# Substitutions in a minibinder against a Micromonospora anti-anti-sigma factor

The target is an anti-anti-sigma factor from Micromonospora.

Target sequence: MFSIRSSGAGLAPRTLHLSGELDMAVSGHLRDAVERTLAATSTQWLIVDLQDTTLIDSGAVKEFVDVHRFAARQGRVLILHNANGIVAEVLRVTGVAATLGRPANRPTGTIYGSPTGR

Starting binder sequence: MPLTEEEKRRLRRRARRLMDQLERILELPPGGDARFFRIKREVQRTILEFDEPDDEVYRLMERFDVLYDRFRRNQERERRRRGGGRR

The predicted pose of the binder on its target:
Amino acid sequence: MFSIRSSGAGLAPRTLHLSGELDMAVSGHLRDAVERTLAATSTQWLIVDLQDTTLIDSGAVKEFVDVHRFAARQGRVLILHNANGIVAEVLRVTGVAATLGRPANRPTGTIYGSPTGR
Amino acid sequence: MPLTEEEKRRLRRRARRLMDQLERILELPPGGDARFFRIKREVQRTILEFDEPDDEVYRLMERFDVLYDRFRRNQERERRRRGGGRR
């Protein structure tokens, strides 16, 4: 059993709070929530809060990759926060934490030099 | 590895300086789109370096969204001025 709840208003970043056990049944529901959020606001940040997520399987992991790609096509950033316990471990070993935590920018070209022009 | 408080302060300063640059671009005549997008990416990278969002990071995200919304509206005005947009 899982639930998705959204929070945030106005120009504030939107957060989707995922609770419970995420399996393949989350497909479609997460994408619909992401699509509605991105259509309703111009925010460049979509936070997926996993504090209350207790389990995640490979189907749900695939869905996170898919919605991340959807947001990225619109130039927006999807950020996974607060994963803990087994969920954090699954996201780490599948490489999803590294994928979703990295913007499309070149790491050495924008941070390595003097980005402020000094 | 968790960020130290000094590292967090450095990241917040960097994010604020980058957003100040975005704001200055918005105050100049049109034509700074490429610079805006380059700096936008640097802001995104800087925000992603925080290991967890706190109230200060959320305020940085809000400021960025305001700046990007201004950019988008400026682009729409320029399209209409040049004969684009809805007739």
């Amino acid at each position: 059993m899982f639930s998705i709840r959204s929070s945030g208003a106005g120009l504030a970043p939107r957060t989707l709070h995922l609770s419970g056990e995420l399996d393949m049944a989350v497909s479609g529901h997460l994408r619909d929530a992401v699509e509605r959020t991105l259509a309703a606001t111009s925010t460049q940040w979509l936070i997926v809060d996993l504090q209350d997520t207790t389990l995640i399987d490979s189907g749900a992991v695939k869905e996170f990759v898919d919605v991340h790609r959807f947001a990225a096509r619109q130039g927006r950033v999807l950020i996974l926060h607060n994963a803990n316990g087994i969920v954090a471990e699954v996201l780490r070993v599948t490489g999803v934490a590294a994928t979703l935590g990295r913007p499309a920018n070149r790491p050495t070209g924008t941070i390595y030099g003097s980005p402020t022009g000094r | 590895m968790p960020l130290t408080e000094e590292e967090k302060r450095r990241l917040r300063r960097r994010a604020r300086r980058l957003m100040d640059q975005l704001e200055r671009i918005l105050e100049l005549p049109p034509g700074g789109d490429a610079r805006f997008f380059r700096i936008k990416r640097e802001v995104q990278r800087t925000i992603l370096e925080f290991d967890e969002p706190d109230d200060e990071v959320y305020r940085l995200m809000e400021r960025f969204d305001v700046l990007y919304d201004r950019f988008r509206r400026n682009q729409e005005r320029e399209r209409r001025r040049r004969g684009g947009g809805r007739r």

Every structure and outcome below is a computed prediction, and none has been measured in an experiment.

## The two helices facing the target

Do the binder substitutions R45A, L48S and D65N together improve recognition of the target? Yes, predicted recognition improves over the starting design.

On helix 2, Ala45 only grazes the target, as arginine did. Ser48 gives up leucine's packing against target Val77, Ile79 and Arg102 for a backbone-to-backbone hydrogen bond with Arg102 and contact with Pro103. On helix 3, Asn65 keeps hydrogen bonds to target Thr43 and the Gln44 backbone, loses one to Trp45 and gains one to the Leu11 backbone. Binder Lys40 also gains a hydrogen bond to target Gln44. No single substitution can take the credit, and all three pass into the parent, the best design so far.

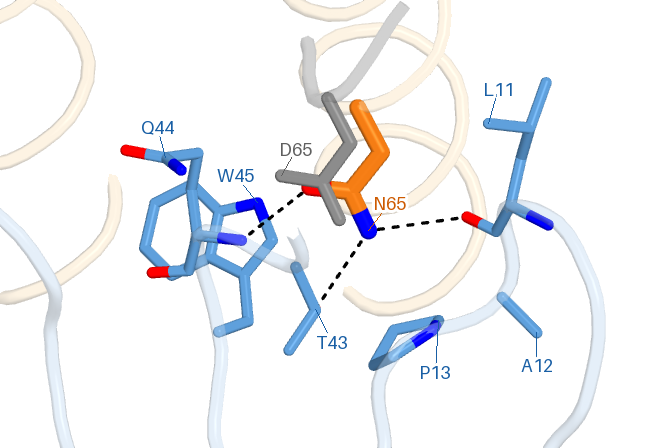
D65N near target Leu11, Thr43, Gln44 and Trp45, with the old side chain gray, the new one orange and target residues blue. Each close-up shows one of several predicted models, with close polar atoms joined by dashes; the text goes by what most predictions agree on, which may be fewer bonds.

What does M61I do to binding? It is predicted to impair binding, so the parent stays.

Met61, on helix 3, lies against target Pro13, Trp45 and Ile47, and its backbone hydrogen-bonds to Trp45. The variant cannot be placed reliably on the target. Isoleucine is also hydrophobic but branches close to the backbone, so the site may need methionine's reach and flexibility.

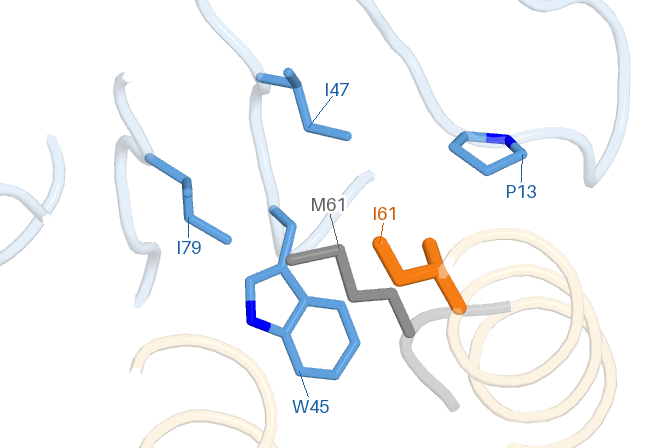
M61I beside target Pro13, Trp45, Ile47 and Ile79.

Would Y68F strengthen the binder's grip? No, modelled binding stays roughly where it was, and Tyr68 is kept.

Either ring at this helix 3 position rests against target Gln44. The substitution removes only the hydroxyl, which therefore seems to contribute little.

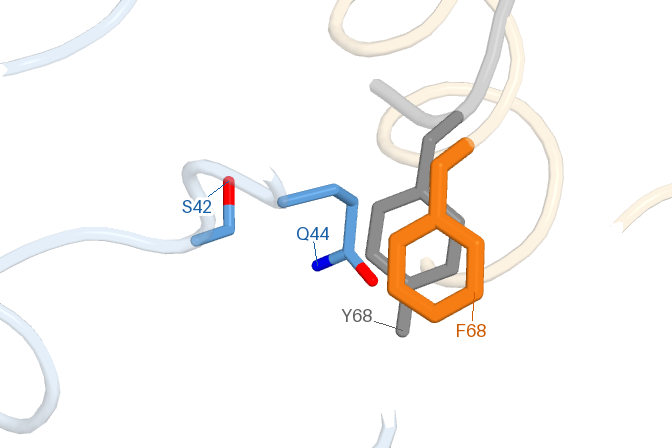
Y68F beside target Ser42 and Gln44.

Do F37R and N65D compromise binding relative to the parent? Yes, they are predicted to compromise it, and neither is kept.

Phe37, on helix 2, has no lasting contact with the target, whereas Asn65 hydrogen-bonds to target Leu11, Thr43 and Gln44. Position 65 is the tempting culprit, but this trial yields no dependable structure of the complex and cannot separate the two substitutions.

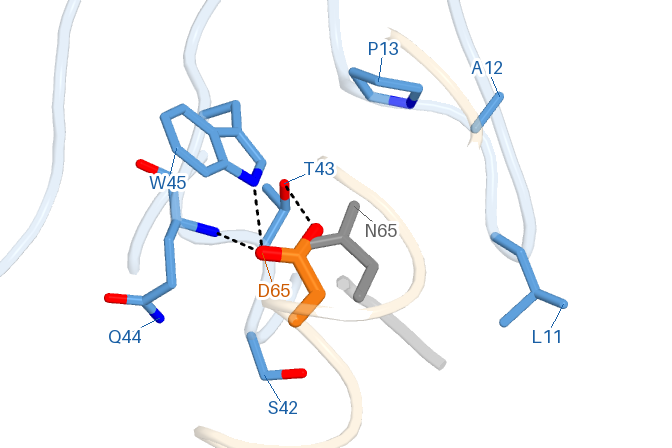
N65D near target Leu11, Thr43, Gln44 and Trp45.

What happens to affinity when K40I, F50N and M61G are introduced? Predicted affinity falls sharply, and the parent stands.

Lys40, on helix 2, hydrogen-bonds to target Gln44 and the Gly75 backbone, which an isoleucine side chain cannot do. Glycine at 61 removes the side chain covering target Pro13, Trp45 and Ile47, and tends to loosen helices. Phe50, in a loop, only brushes target Gly101. The changes at 40 and 61 look costliest, but no trustworthy bound arrangement emerges to confirm this.

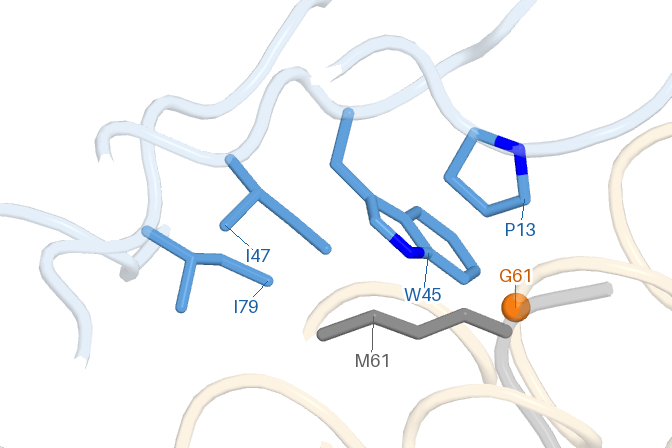
M61G beside target Pro13, Trp45, Ile47 and Ile79.

How would you describe the impact of R38A and R72Y on binding? Negligible, according to the prediction, so neither is carried forward.

Position 38, on helix 2, makes no consistent target contact as either residue. On helix 3, Tyr72 loses arginine's packing with target Ser42, while binder Asn65 picks up packing with target Thr43. Neither arginine appears essential.

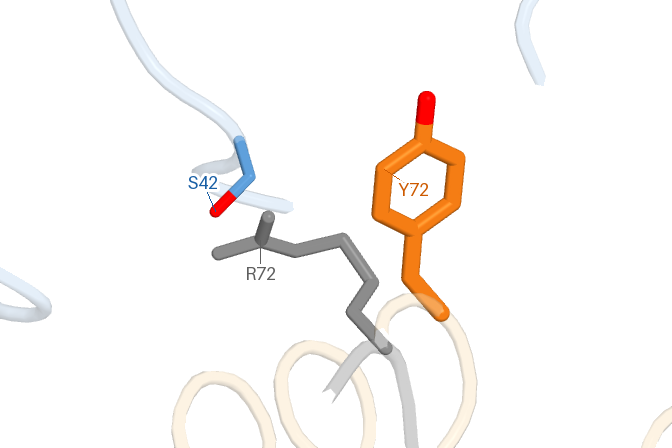
R72Y near target Ser42.

Does F64Y confer improved recognition of the target? No, predicted recognition worsens greatly, and the parent is retained.

Phe64, on helix 3, sits against target Gln44 and Trp45. With tyrosine, the binder finds no convincing placement. The added hydroxyl may crowd the site or be buried without a hydrogen-bond partner. A hydroxyl that hardly matters at position 68 thus matters a great deal one helical turn away.

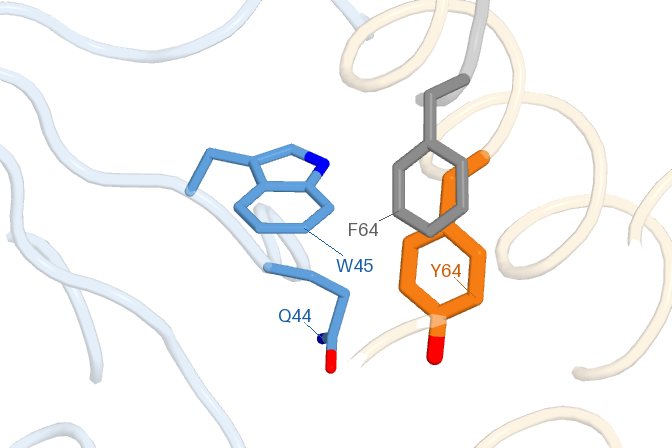
F64Y beside target Gln44 and Trp45.

## The target's strands and neighbouring loops

Can you explain what S48L and R72L do to binding? They are predicted to enhance it, and both enter the parent.

Leu48 trades serine's backbone hydrogen bond with target Arg102 for packing against Val77, Ile79 and Gly101, while still touching Pro103. Leu72 only skims target Ser42, where arginine packed. Covering the nonpolar strand residues with leucine is a plausible source of the gain, though the trial does not isolate it.

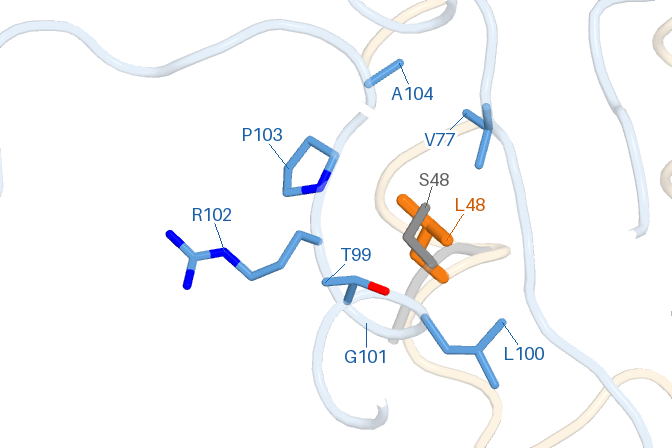
S48L near target Val77, Gly101, Arg102 and Pro103.

Would N65D alone strengthen the grip on the target? Yes, it strengthens modelled binding and is carried forward.

Asp65 keeps the hydrogen bonds to target Thr43 and the Gln44 backbone but loses asparagine's contacts with Leu11. The contacts alone do not explain the gain, although a charged carboxylate may accept stronger hydrogen bonds. The earlier setback with N65D could reflect F37R or the different parent. Positions 48 and 65 now hold their starting residues again, a reminder that a successful group of substitutions need not be helpful in every part.

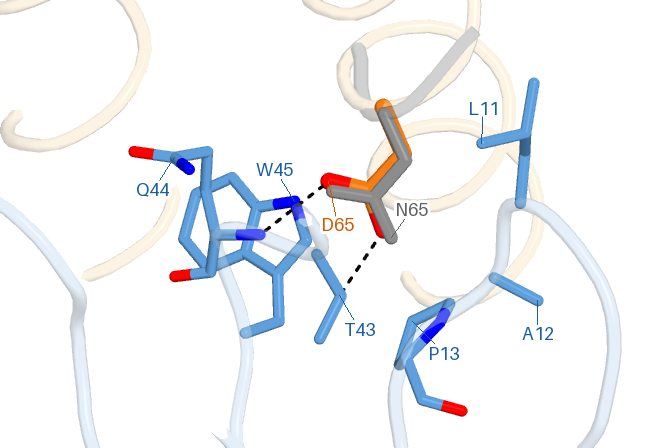
N65D among target Leu11, Ala12, Thr43, Gln44 and Trp45.

Do I47F and P53I compromise binding relative to the parent? No, the variant is predicted to match it, and the parent is unchanged.

Binder position 47, on helix 2, leans on target Trp45 as either residue. Loop position 53 moves from target His81 to target Ile47. Binder Gln44 gains a hydrogen bond to target Gln44 but leaves target Trp45, while binder Tyr58 and Glu62 lose their packing with target Ile47 and Ala12, respectively. The tie could mean two neutral substitutions or two that cancel.

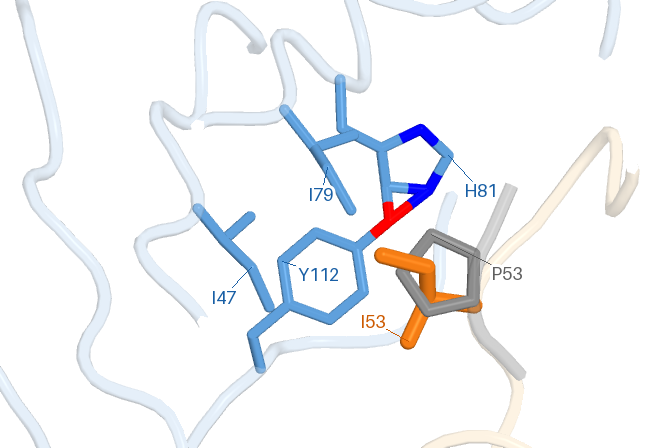
P53I near target Ile47, Ile79 and His81, with the old binder laid onto the new pose.

What happens to affinity when P53I is introduced by itself? Computed affinity rises, and Ile53 joins the parent.

Where proline touched only target His81, isoleucine packs across Ile47, Ile79 and His81, and its backbone hydrogen-bonds to His81. A larger aliphatic side chain probably suits this mostly nonpolar strand surface, and replacing proline also frees a backbone NH. By comparison, I47F seems to have offset this benefit in the preceding trial, perhaps through its bulk beside target Trp45.

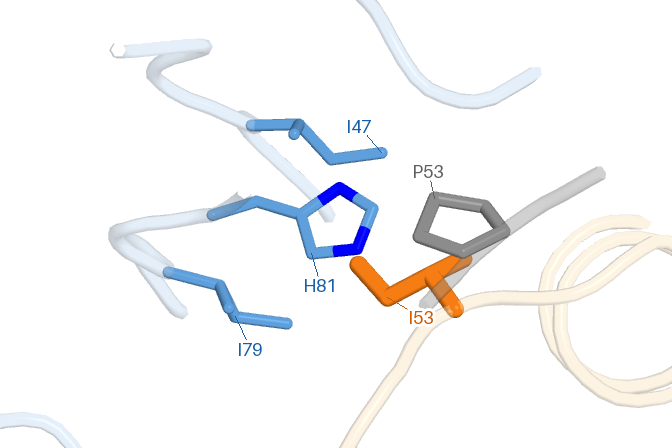
P53I beside target Ile47, Ile79 and His81.

## Helix 3 and the periphery

How would you describe the impact of F64T and Y68Q on binding? Negative, the prediction suggests, so both are set aside.

Thr64 replaces phenylalanine's packing against target Gln44 and Trp45 with hydrogen bonds to both. Gln68 still touches target Gln44 and adds a hydrogen bond to the Ser42 backbone. The binder shifts, however, and its Lys40 loses the hydrogen bonds to target Gln44 and Gly75. The new polar contacts apparently fail to repay these losses.

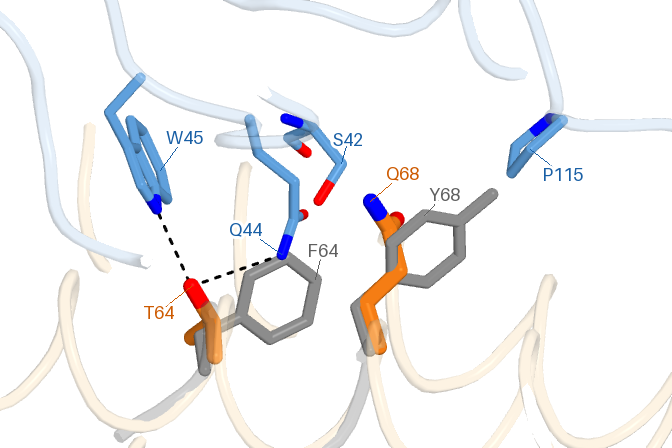
F64T and Y68Q near target Ser42, Gln44 and Trp45, with the old binder laid onto the new pose.

Does R14Y improve recognition of the target? No, predicted recognition is essentially unaffected, and Arg14 stays.

Arg14, on helix 1, has no persistent target contact. Tyrosine reaches target Ser114 and Pro115 as the binder changes position. These residues lie near the end of the target chain, which may be too mobile to offer much of a hold.

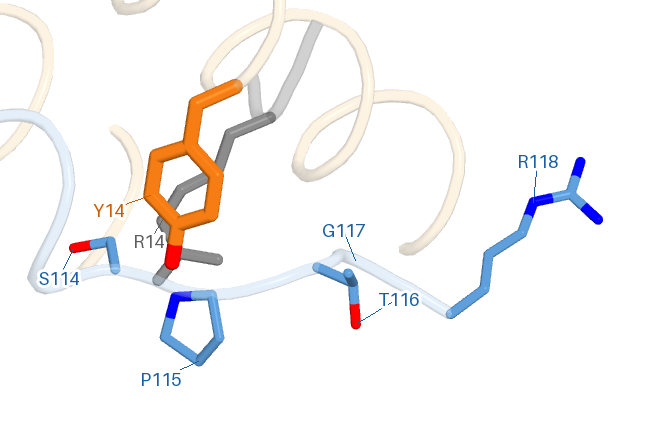
R14Y near target Ser114 and Pro115.

What do M1P and F64L do to binding? They enhance predicted binding, and both are adopted.

At the binder's N-terminus, Pro1 loses methionine's faint contact with target Thr108. Leu64 stays against target Trp45 but releases Gln44. The binder resettles, and its Asp65 gains packing with target Ala12. A compact nonpolar residue may fit best at 64, which agrees with the poorer tyrosine and threonine variants, but a contribution from M1P cannot be excluded.

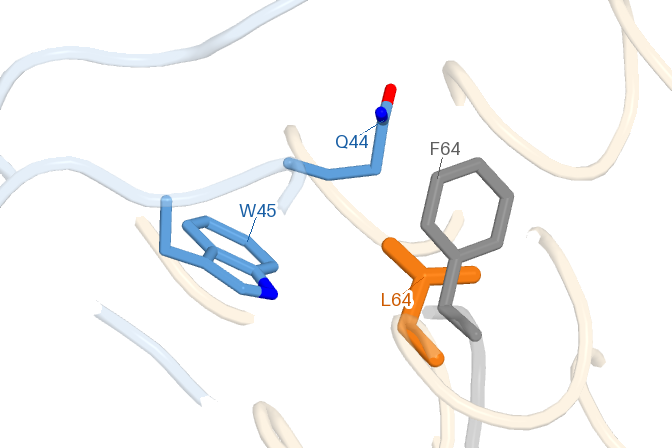
F64L beside target Gln44 and Trp45.

Would E62L and D65N tighten the binder's grip? No, binding is expected to stay about level, and the parent remains.

On helix 3, Leu62 touches target Leu11 where glutamate touched Ala12. Asn65 also leaves target Ala12, adding a hydrogen bond to the Leu11 backbone while keeping those to Thr43 and Gln44. Meanwhile binder Met61 loses contact with target Pro13, and binder Val66 with target Leu11. Gains and losses appear to balance.

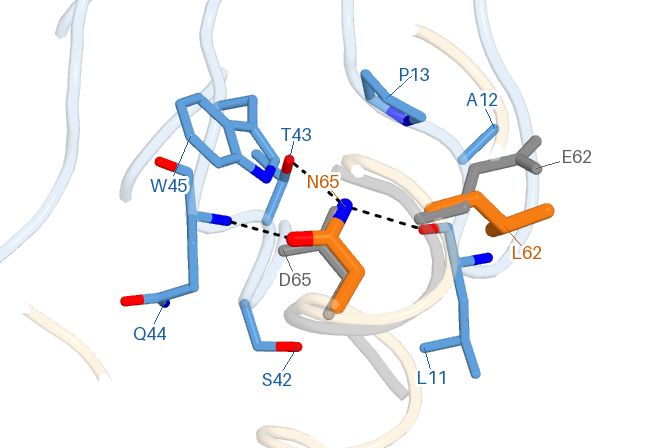
D65N and E62L near target Leu11, Ala12, Thr43 and Gln44.

Does M61F compromise binding relative to the parent? Yes, predicted binding suffers severely, and Met61 is kept.

Phe61 touches target Pro13, Trp45 and Ile47, as methionine does, and also reaches Ile79. Yet the backbone hydrogen bond to Trp45 disappears and the binder moves. Its Leu64 gains contact with target Gln44, but its Ile53 comes away from target Ile47 and Ile79, and its Asp65 from Ala12. The rigid ring probably displaces neighbours that flexible methionine accommodates.

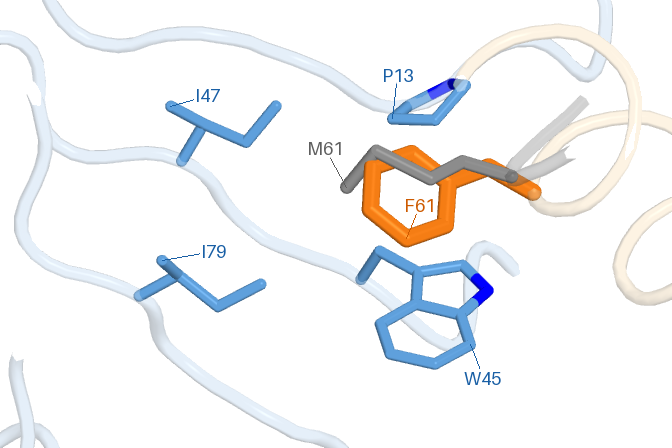
M61F beside target Pro13, Trp45, Ile47 and Ile79.

## The interface as a whole

The best design carries M1P, R45A, P53I, F64L and R72L, and is predicted to bind far better than the start.

Its sequence: PPLTEEEKRRLRRRARRLMDQLERILELPPGGDARFFRIKREVQATILEFDEIDDEVYRLMERLDVLYDRFLRNQERERRRRGGGRR

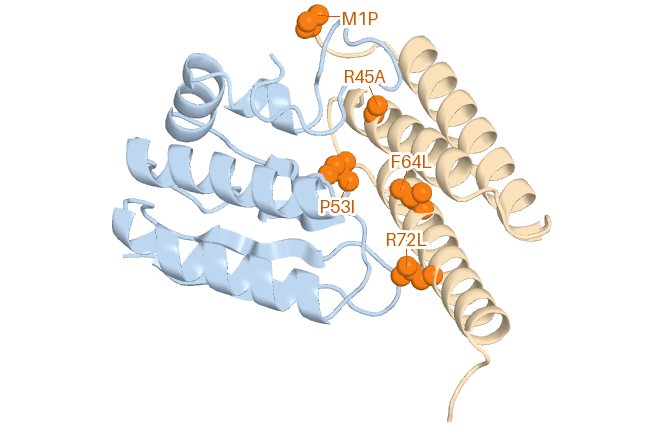
The whole final complex, with the target pale blue, the binder pale orange and side chains that differ from the start as orange spheres.

The predictions favor well-fitted nonpolar side chains over the target's strands. Binder Met61 covers target Pro13, Trp45 and Ile47, and every variant that replaces it fares worse. Binder Ile47 and Leu64 also meet target Trp45, while binder Leu48 covers target Val77 and Ile79. Binder Ile53 extends this surface across target Ile47, Ile79 and His81, a gain seen in isolation.

Around that core, they favor hydrogen-bonding residues facing the target's loops: binder Lys40 for target Gln44 and Gly75, and binder Asp65 for target Thr43 and Gln44. Aspartate beats asparagine when compared alone, though asparagine is tolerated in some combinations. Either tyrosine or phenylalanine serves at binder position 68.

The predictions argue against branching or an aromatic ring at binder position 61 and tyrosine at 64. Less directly, they disfavor glycine at 61, threonine at 64 and phenylalanine at 47. Extra contacts seem to offer little when they reach only the target's tail or disturb the fit around its Trp45.